A methionine on a target helix was the landmark of this site, which also took in two tryptophans and several acidic residues. The target was a STAS/SEC14 domain-containing protein from Methylococcaceae, possibly just one domain of it, and the binder was a 123-residue nanobody. All structures and binding effects here are computed predictions that experiments would have to confirm.

Target sequence: MSAKIISTTDGIVTIKITGLFTYPDQLALQNATIDLIPQQGKISVLSIYEDFQGWSKDDRWEDVSFQEKSDPYIKKMAIVGEEKWRELALMSVGAGFRGFPVAYFQTAELDKAKAWLMSE

Starting nanobody: QVQLVESGGGLVQAGGSLRLSCAASESISSLNIYGWFRQAPGPEREFVATIYWRGDITYYRNSVKGRFTISRDNAKNTVYLQMNNMKPEDTAVYYCAATRLRYMADENNMDYWGQGTQVTVSS

A model of the two together, with the target as the first chain:
């Protein structure tokens, strides 16, 4: 499994994605977070890309039912990774289209990403 | 079933402009993302620009931001790439692509590809 939840503190769910992000990885993350969504208003998400290699080919990416249910409970999302992935990552998560702010930070800017998630 | 046909490629001097067109055959309403990718000599296509079919949300490769503009004409089932202030490093075969996906749309997850059109930028 190339995706793991590594922290759920301070209203921030921190996820580390290593290598290729697959649809089973997304299902595992969804299953692990489903009980957090109804409990405490909105959460923020921090996604950390480590040795990231993009997204697998999978027709099941068309299924957005979890995002439609969870989006009202998301306050902000930050992505931390290498510069070459910035625009594809923002496109792949639907930045500008979803109902919450999404921002991308370079790997050296992890502290900036955390500060941005805590603002407002 | 959907066919994408690129046109407008050619030779341009550095600093010049070209406009690429991508005409889709039919059933455009089932597709959510259209984009342009390019391939210089080498094995991989690289992302250039994408646009959502509904709305005006666009994404650009960082090296083309401010110089290239992707747009669409829904009545003509056509997507455009306006390329201004072109540089020799923009030389490549440009491919139009489209997908039904709303998320996770990268070169691996495009459902349809055009045949490509050559763009050459001379110094």
């Amino acid at each position: 499994m190339s995706a793991k939840i590594i922290s759920t503190t301070d209203g921030i769910v921190t996820i580390k994605i290593t290598g290729l992000f697959t649809y089973p990885d997304q299902l595992a993350l969804q299953n692990a977070t489903i009980d957090l969504i109804p409990q405490q208003g909105k959460i923020s998400v921090l996604s950390i890309y480590e040795d990231f290699q993009g997204w697998s080919k999978d027709d099941r990416w068309e299924d957005v039912s979890f995002q439609e249910k969870s989006d009202p409970y998301i306050k902000k999302m930050a992505i931390v990774g290498e510069e070459k992935w910035r625009e594809l990552a923002l496109m792949s998560v639907g930045a500008g289209f979803r109902g919450f702010p999404v921002a991308y930070f370079q790997t050296a800017e992890l502290d900036k990403a955390k500060a941005w998630l805590m603002s407002e | 079933q959907v066919q994408l046909v690129e046109s407008g490629g050619g030779l341009v001097q550095a600093g010049g402009s070209l406009r690429l067109s991508c005409a889709a055959s039919e059933s455009i309403s089932s597709l959510n993302i259209y984009g342009w990718f390019r391939q210089a000599p080498g094995p991989e296509r690289e992302f250039v620009a994408t646009i959502y079919w509904r709305g005006d949300i666009t994404y650009y490769r960082n090296s083309v931001k401010g110089r290239f503009t992707i747009s669409r004409d829904n009545a003509k089932n056509t997507v455009y790439l306006q390329m201004n202030n072109m540089k020799p490093e923009d030389t490549a075969v440009y491919y139009c692509a489209a997908t039904r996906l709303r998320y996770m749309a990268d070169e691996n997850n495009m459902d349809y590809w055009g045949q490509g059109t050559q763009v050459t930028v001379s110094s």

Numbering is sequential along each chain. The nanobody's CDR2 and nearby framework lay against the target's Glu87 to Phe97, around Met91, while CDR3 reached across Trp55 to Glu68. Each mutant was made from, and compared with, the best design so far, called the template.

## Ala105Ile, Asn108Ser and Asn109Asp

Together, these CDR3 changes were computed to be strongly unfavorable. In the template, Ala105 grazed the target's Leu88, Met91 and Ser92, while Asn108 hydrogen-bonded to the target backbone at Trp55, and Asn109 at Ser56 and Asp58. The mutant could not be placed reliably on the target, and no single change could be blamed.

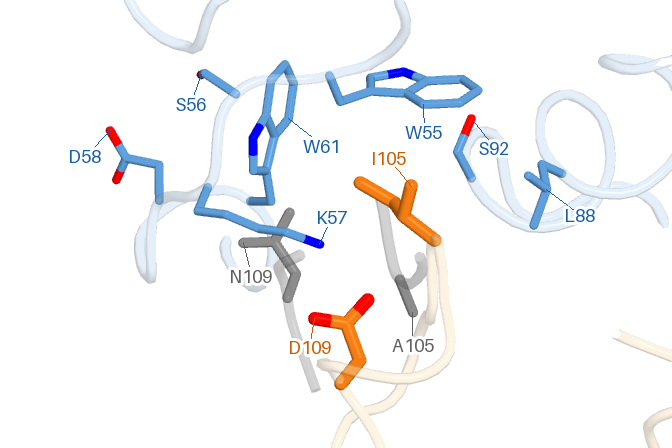
Asn109Asp and Ala105Ile near the target's Trp55 to Asp58, Leu88 and Ser92, with old side chains gray, new ones orange and target residues blue. These views use one predicted model apiece and draw its polar contacts as dashes; the text counts only contacts that most of the models share.

## Thr50Lys

Thr50Lys, in CDR2, was computed to be highly unfavorable. The threonine had rested against the target's Met91, and with lysine no dependable binding pose emerged. A charged amine was probably hard to accommodate against this nonpolar surface, away from water.

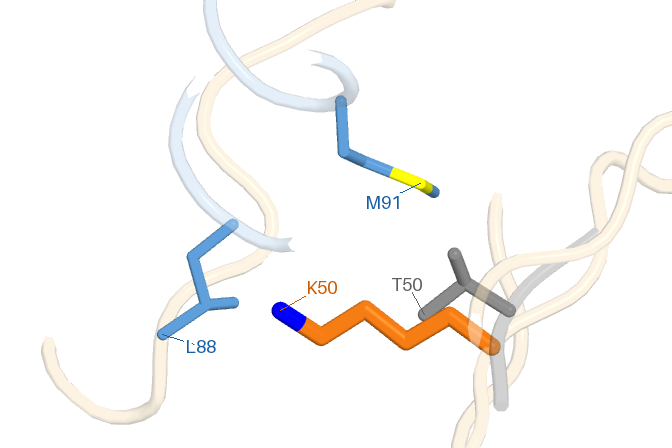
Thr50Lys beside the target's Leu88 and Met91.

## Tyr59Trp

The CDR2 change Tyr59Trp was computed to be roughly neutral and was not kept. Tyrosine had covered the target's Leu90 and Met91 and hydrogen-bonded to the backbone of Ala95. Tryptophan packed against all three without that bond, so the larger ring may have made up for the missing hydroxyl.

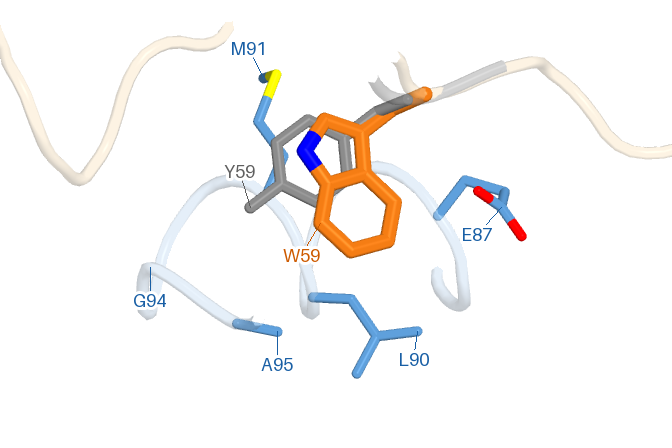
Tyr59Trp with the target's Leu90, Met91 and Ala95.

## Asn109Gly

For Asn109Gly, the computed effect was very unfavorable. Glycine removed the amide that had bonded to the target backbone at Ser56 and Asp58, and the model no longer settled on a convincing complex. Those bonds likely helped anchor CDR3, though glycine's flexibility could also have mattered.

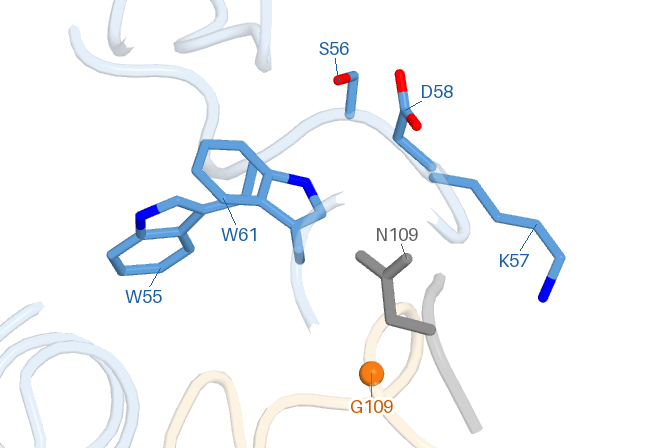
Asn109Gly next to the target's Ser56, Lys57 and Asp58.

## Asn109Phe

Asn109Phe was computed to be strongly unfavorable, and the mutant's position on the target was uncertain. A phenyl ring adds bulk but cannot replace the asparagine's hydrogen bonds to the target's Ser56 and Asp58. This suggested that simply filling the space was not enough.

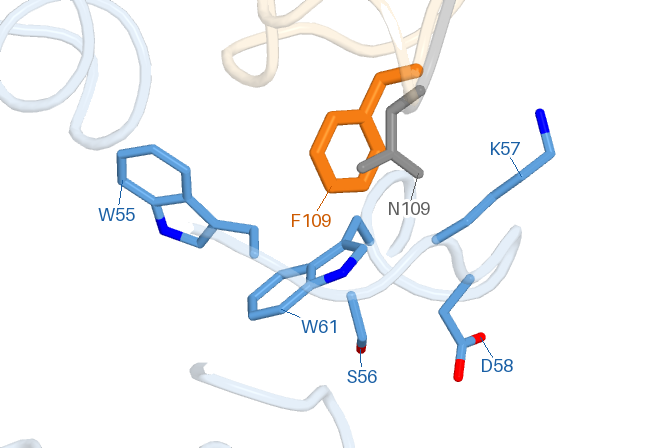
Asn109Phe by the target's Trp55 to Asp58 and Trp61.

## Asn108Tyr

Asn108Tyr was computed to be unfavorable. The hydrogen bond to the target's Trp55 backbone disappeared, and the tyrosine only brushed Trp55 and Lys57. The binder's Met104 also lost its backbone bond to the target's Ser92. A little new packing elsewhere apparently did not repay these losses.

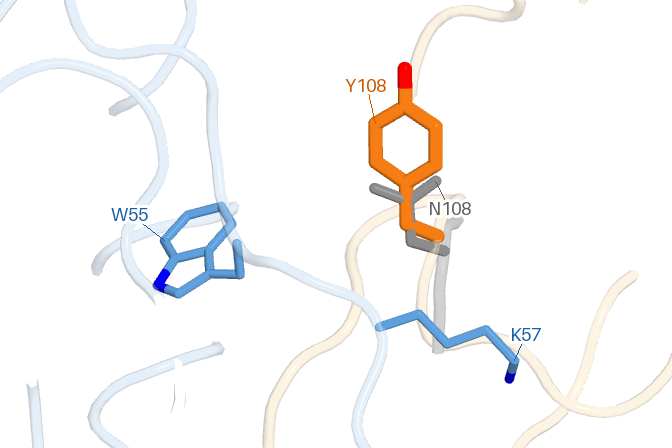
Asn108Tyr alongside the target's Trp55 and Lys57.

## Thr50Phe

With Thr50Phe, computed binding was essentially unchanged, so threonine stayed. Phenylalanine reached the target's Leu88 as well as Met91, and the binder's Ile33 and Tyr52 also closed in on Met91. Since a large ring was tolerated, lysine's earlier penalty probably came from charge more than size.

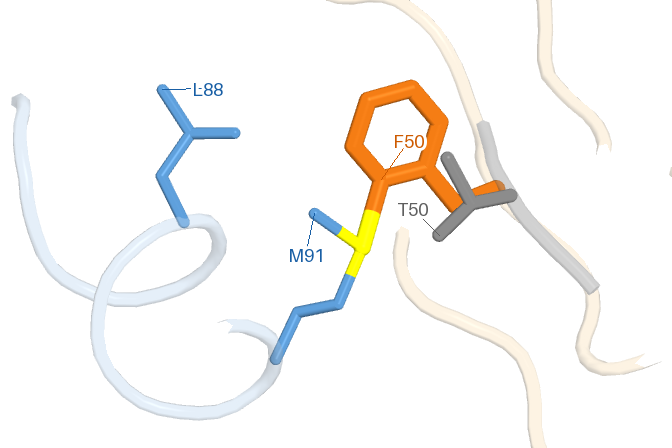
Thr50Phe against the target's Leu88 and Met91.

## Asn109Leu

The computed effect of Asn109Leu was unfavorable. Leucine, close to asparagine in shape but nonpolar, traded the two backbone hydrogen bonds for packing on the target's Lys57 and Trp61. The binder's Tyr59 also lost its bond to the target's Ala95, and Arg102 its salt bridge to Glu68. Size and packing did not seem to substitute for the amide.

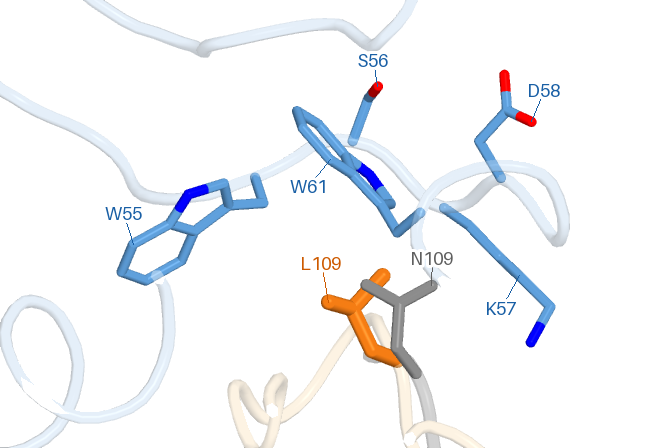
Asn109Leu among the target's Ser56, Lys57, Asp58 and Trp61.

## Met104Tyr

Met104Tyr, in CDR3, was computed to make little difference and was set aside. Like methionine, tyrosine packed on the target's Trp55 and Trp61 and made a backbone bond to Ser92. It added hydrogen bonds to the target's Gln26 and Gln67, but these may only have repaid the cost of taking its hydroxyl out of water.

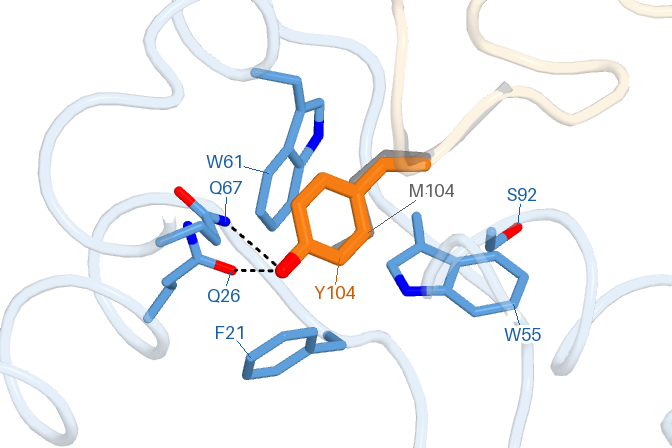
Met104Tyr with the target's Gln26, Trp55, Trp61, Gln67 and Ser92.

## Met104Leu

Met104Leu was computed to be favorable and became the template. Leucine still packed on the target's two tryptophans, while the backbone bond to Ser92 passed to the binder's Tyr103, which lost some packing. The binder's Glu44 gained a salt bridge to the target's Lys84 as Arg102 lost its bridge to Glu68. Leucine may have fitted the tryptophans more snugly, but these mixed contacts did not clearly explain the gain.

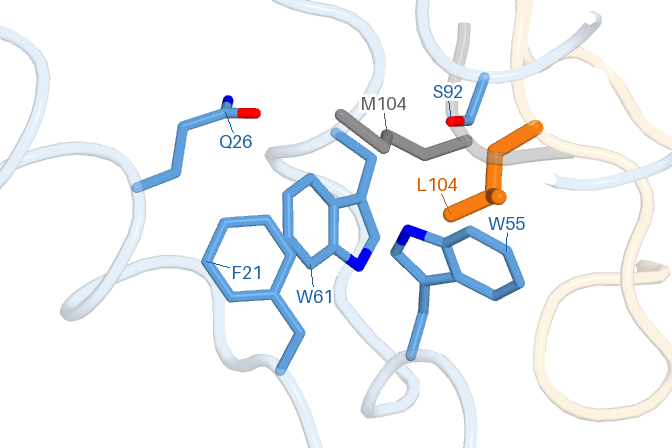
Met104Leu near the target's Trp55, Trp61 and Ser92.

## Leu101Asn

The CDR3 change Leu101Asn was computed to be favorable, and it was carried forward with Leu104. Leucine had leaned on the target's Glu62, whereas asparagine hydrogen-bonded to that residue's backbone and packed on Trp61. A small amide plausibly suited this acidic stretch better than a hydrocarbon. Elsewhere, the backbone of the binder's Tyr60 bonded to the target's Glu87, while the new bonds from Glu44 and Tyr103 lapsed.

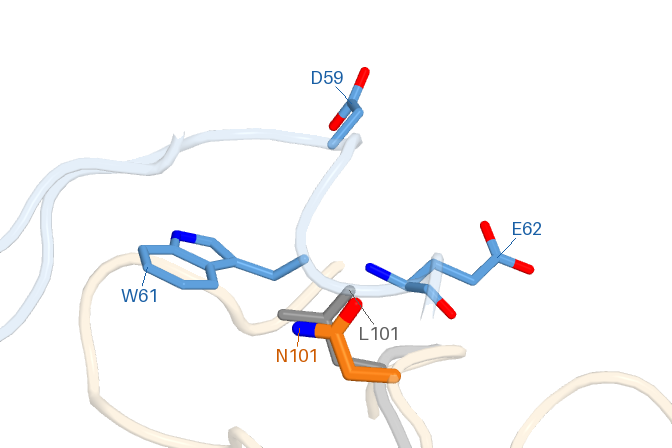
Leu101Asn beside the target's Asp59, Trp61 and Glu62.

## Tyr59Asp, Tyr103Gln and Asn109Asp

This trio was computed to be highly unfavorable, leaving no trustworthy pose. It removed one ring from the target's Leu90 and Met91, another from Val64, Ser92, Gly94 and Arg98, and the amide that had bonded to Ser56 and Asp58. Both new aspartates may also have been repelled by acidic target residues, but the separate effects were unknown.

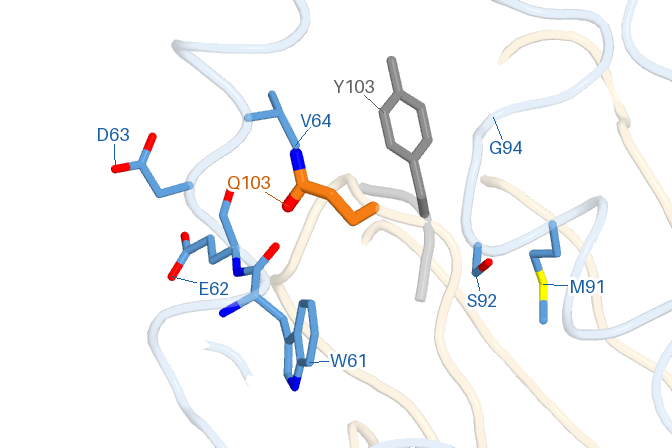
Tyr103Gln, with the mutant laid onto the template's pose, near the target's Val64, Met91, Ser92 and Gly94.

## Arg102Gln

Arg102Gln, in CDR3, came out about neutral in the computation, and arginine was retained. Glutamine kept the packing on the target's Val64 but gave up the salt bridge to Glu68. That ion pair evidently contributed little, as is common where water competes for the charges.

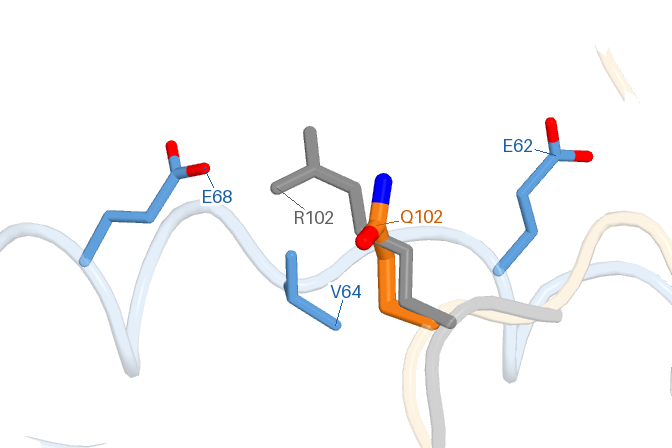
Arg102Gln with the target's Val64 and Glu68.

## Thr50Val, Trp53Met and Leu104Met

These changes were jointly computed to be favorable, and all three entered the template. Valine packed on the target's Met91 as threonine had, without the hydroxyl. Position 53 made no lasting target contact before or after, and the restored Met104 touched the target's Ser92 as well as both tryptophans.

The binder's Phe47 and Tyr52 gained packing on the target's Met91, and Arg54 on Phe97, although Tyr59 and Tyr60 each lost a hydrogen bond. Better burial of Met91 was a plausible cause, but no individual change could be credited.

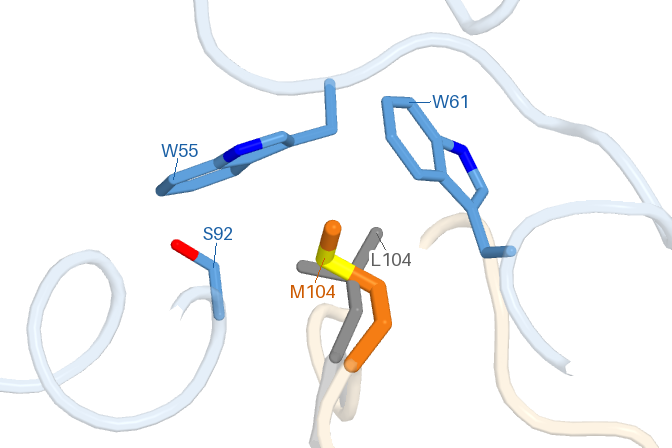
Leu104Met by the target's Trp55, Trp61 and Ser92.

## Asp106Asn

Computed binding hardly moved with the CDR3 change Asp106Asn, which was not adopted. Aspartate had packed on the target's Trp55, and asparagine made only glancing contact with Trp55 and Leu88. With no salt bridge at stake, the charge seemed dispensable.

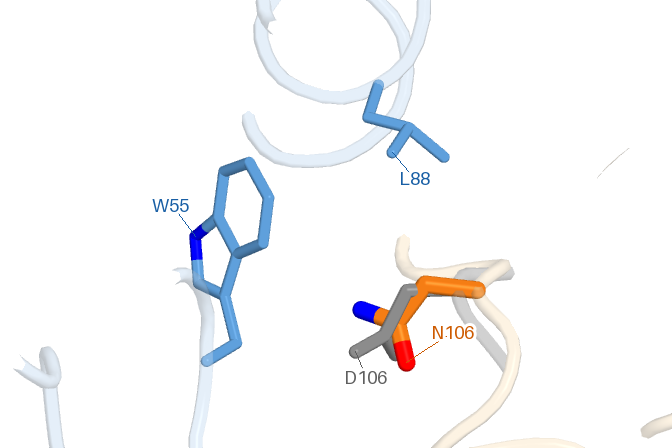
Asp106Asn next to the target's Trp55 and Leu88.

## Ala105Pro

Ala105Pro was computed to be very unfavorable. Proline packed on the target's Met91, which alanine had only skimmed, and the binder's Tyr52 gained a bond to that residue's backbone. However, the binder's Asn101 lost its bond to the target's Glu62, and Tyr103 its contact with Val93. Proline restricts the backbone and lacks an amide hydrogen, so it may have distorted CDR3.

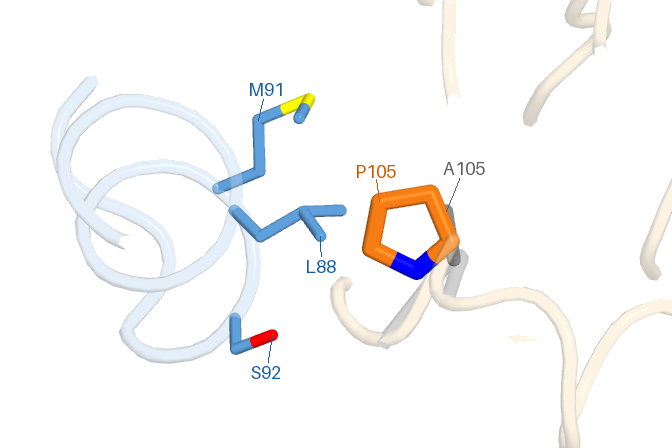
Ala105Pro facing the target's Leu88, Met91 and Ser92.

## Tyr103Gln, Asp106Phe and Asn109His

As a set, these changes were computed to be unfavorable. Gln103 hydrogen-bonded to the target's Gln67 and Ser92 but gave up the tyrosine's packing on Val93, Phe97 and Arg98. Phe106 added contact with the target's Leu88. His109 kept the bond to the target's Asp58 and packed on Trp61 and Glu62, but missed Ser56. The binder's Asn101 also lost its hydrogen bond. The penalty could not be pinned on one change.

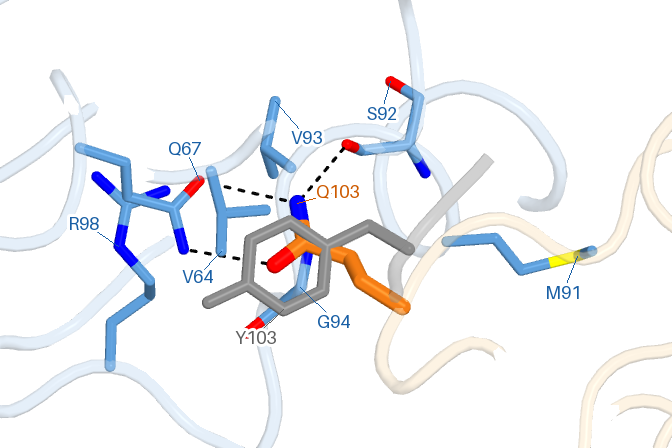
Tyr103Gln amid the target's Val64, Gln67, Ser92, Val93 and Arg98.

## Tyr52Phe, Arg54Ile and Asn108Gln

The combination was computed to be strongly unfavorable. Phe52 kept the tyrosine's packing on the target's Met91 and Phe97, but Ile54 scarcely reached Phe97, where arginine had packed. The longer Gln108 still touched the target's Lys57 but lost the bond to the Trp55 backbone. That loss echoed Asn108Tyr, although the CDR2 changes may have shared responsibility.

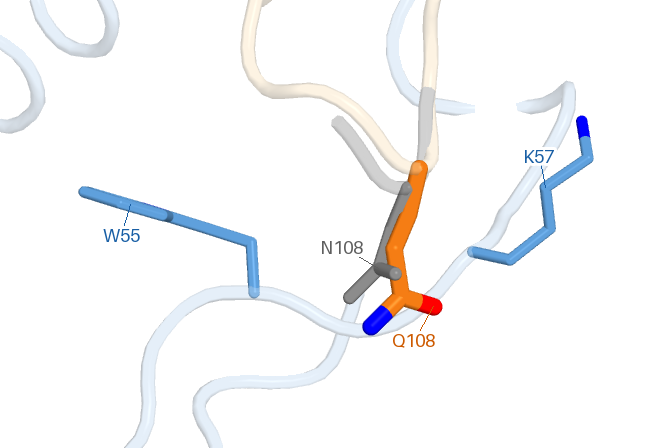
Asn108Gln beside the target's Trp55 and Lys57.

## The resulting design and its site

The best design overall carried Thr50Val, Trp53Met and Leu101Asn, with position 104 back at methionine. It was computed to be far more favorable than the starting nanobody, and its interface was predicted with confidence.

Final nanobody: QVQLVESGGGLVQAGGSLRLSCAASESISSLNIYGWFRQAPGPEREFVAVIYMRGDITYYRNSVKGRFTISRDNAKNTVYLQMNNMKPEDTAVYYCAATRNRYMADENNMDYWGQGTQVTVSS

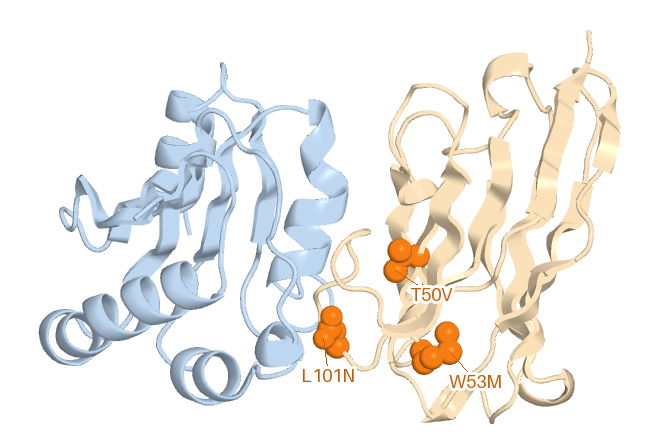
The whole final complex, with the target pale blue, the binder pale orange and side chains that differ from the start as orange spheres.

The predictions favored small amides facing the target backbone from Trp55 to Glu62. The binder's Asn109 was the clearest case, since glycine, leucine and phenylalanine each weakened predicted binding. Asn108 was preferred to tyrosine, and Asn101 to leucine.

Around the target's Met91 and Phe97, the models favored uncharged, largely nonpolar cover from the binder's Phe47, Val50, Tyr52, Ile57 and Tyr59. Position 104 suited a hydrophobic side chain against the target's Trp55 and Trp61, with leucine preferred in the one direct comparison and methionine present in the best design. Tyr103 packed broadly, though its value was never tested alone. The charges at binder positions 102 and 106 appeared optional, and extra aromatic bulk at 50, 59 or 104 brought no computed gain.

Above all, the predictions argued against lysine at binder position 50, proline at 105, and giving up the hydrogen bonds that Asn108 and Asn109 made to the target backbone.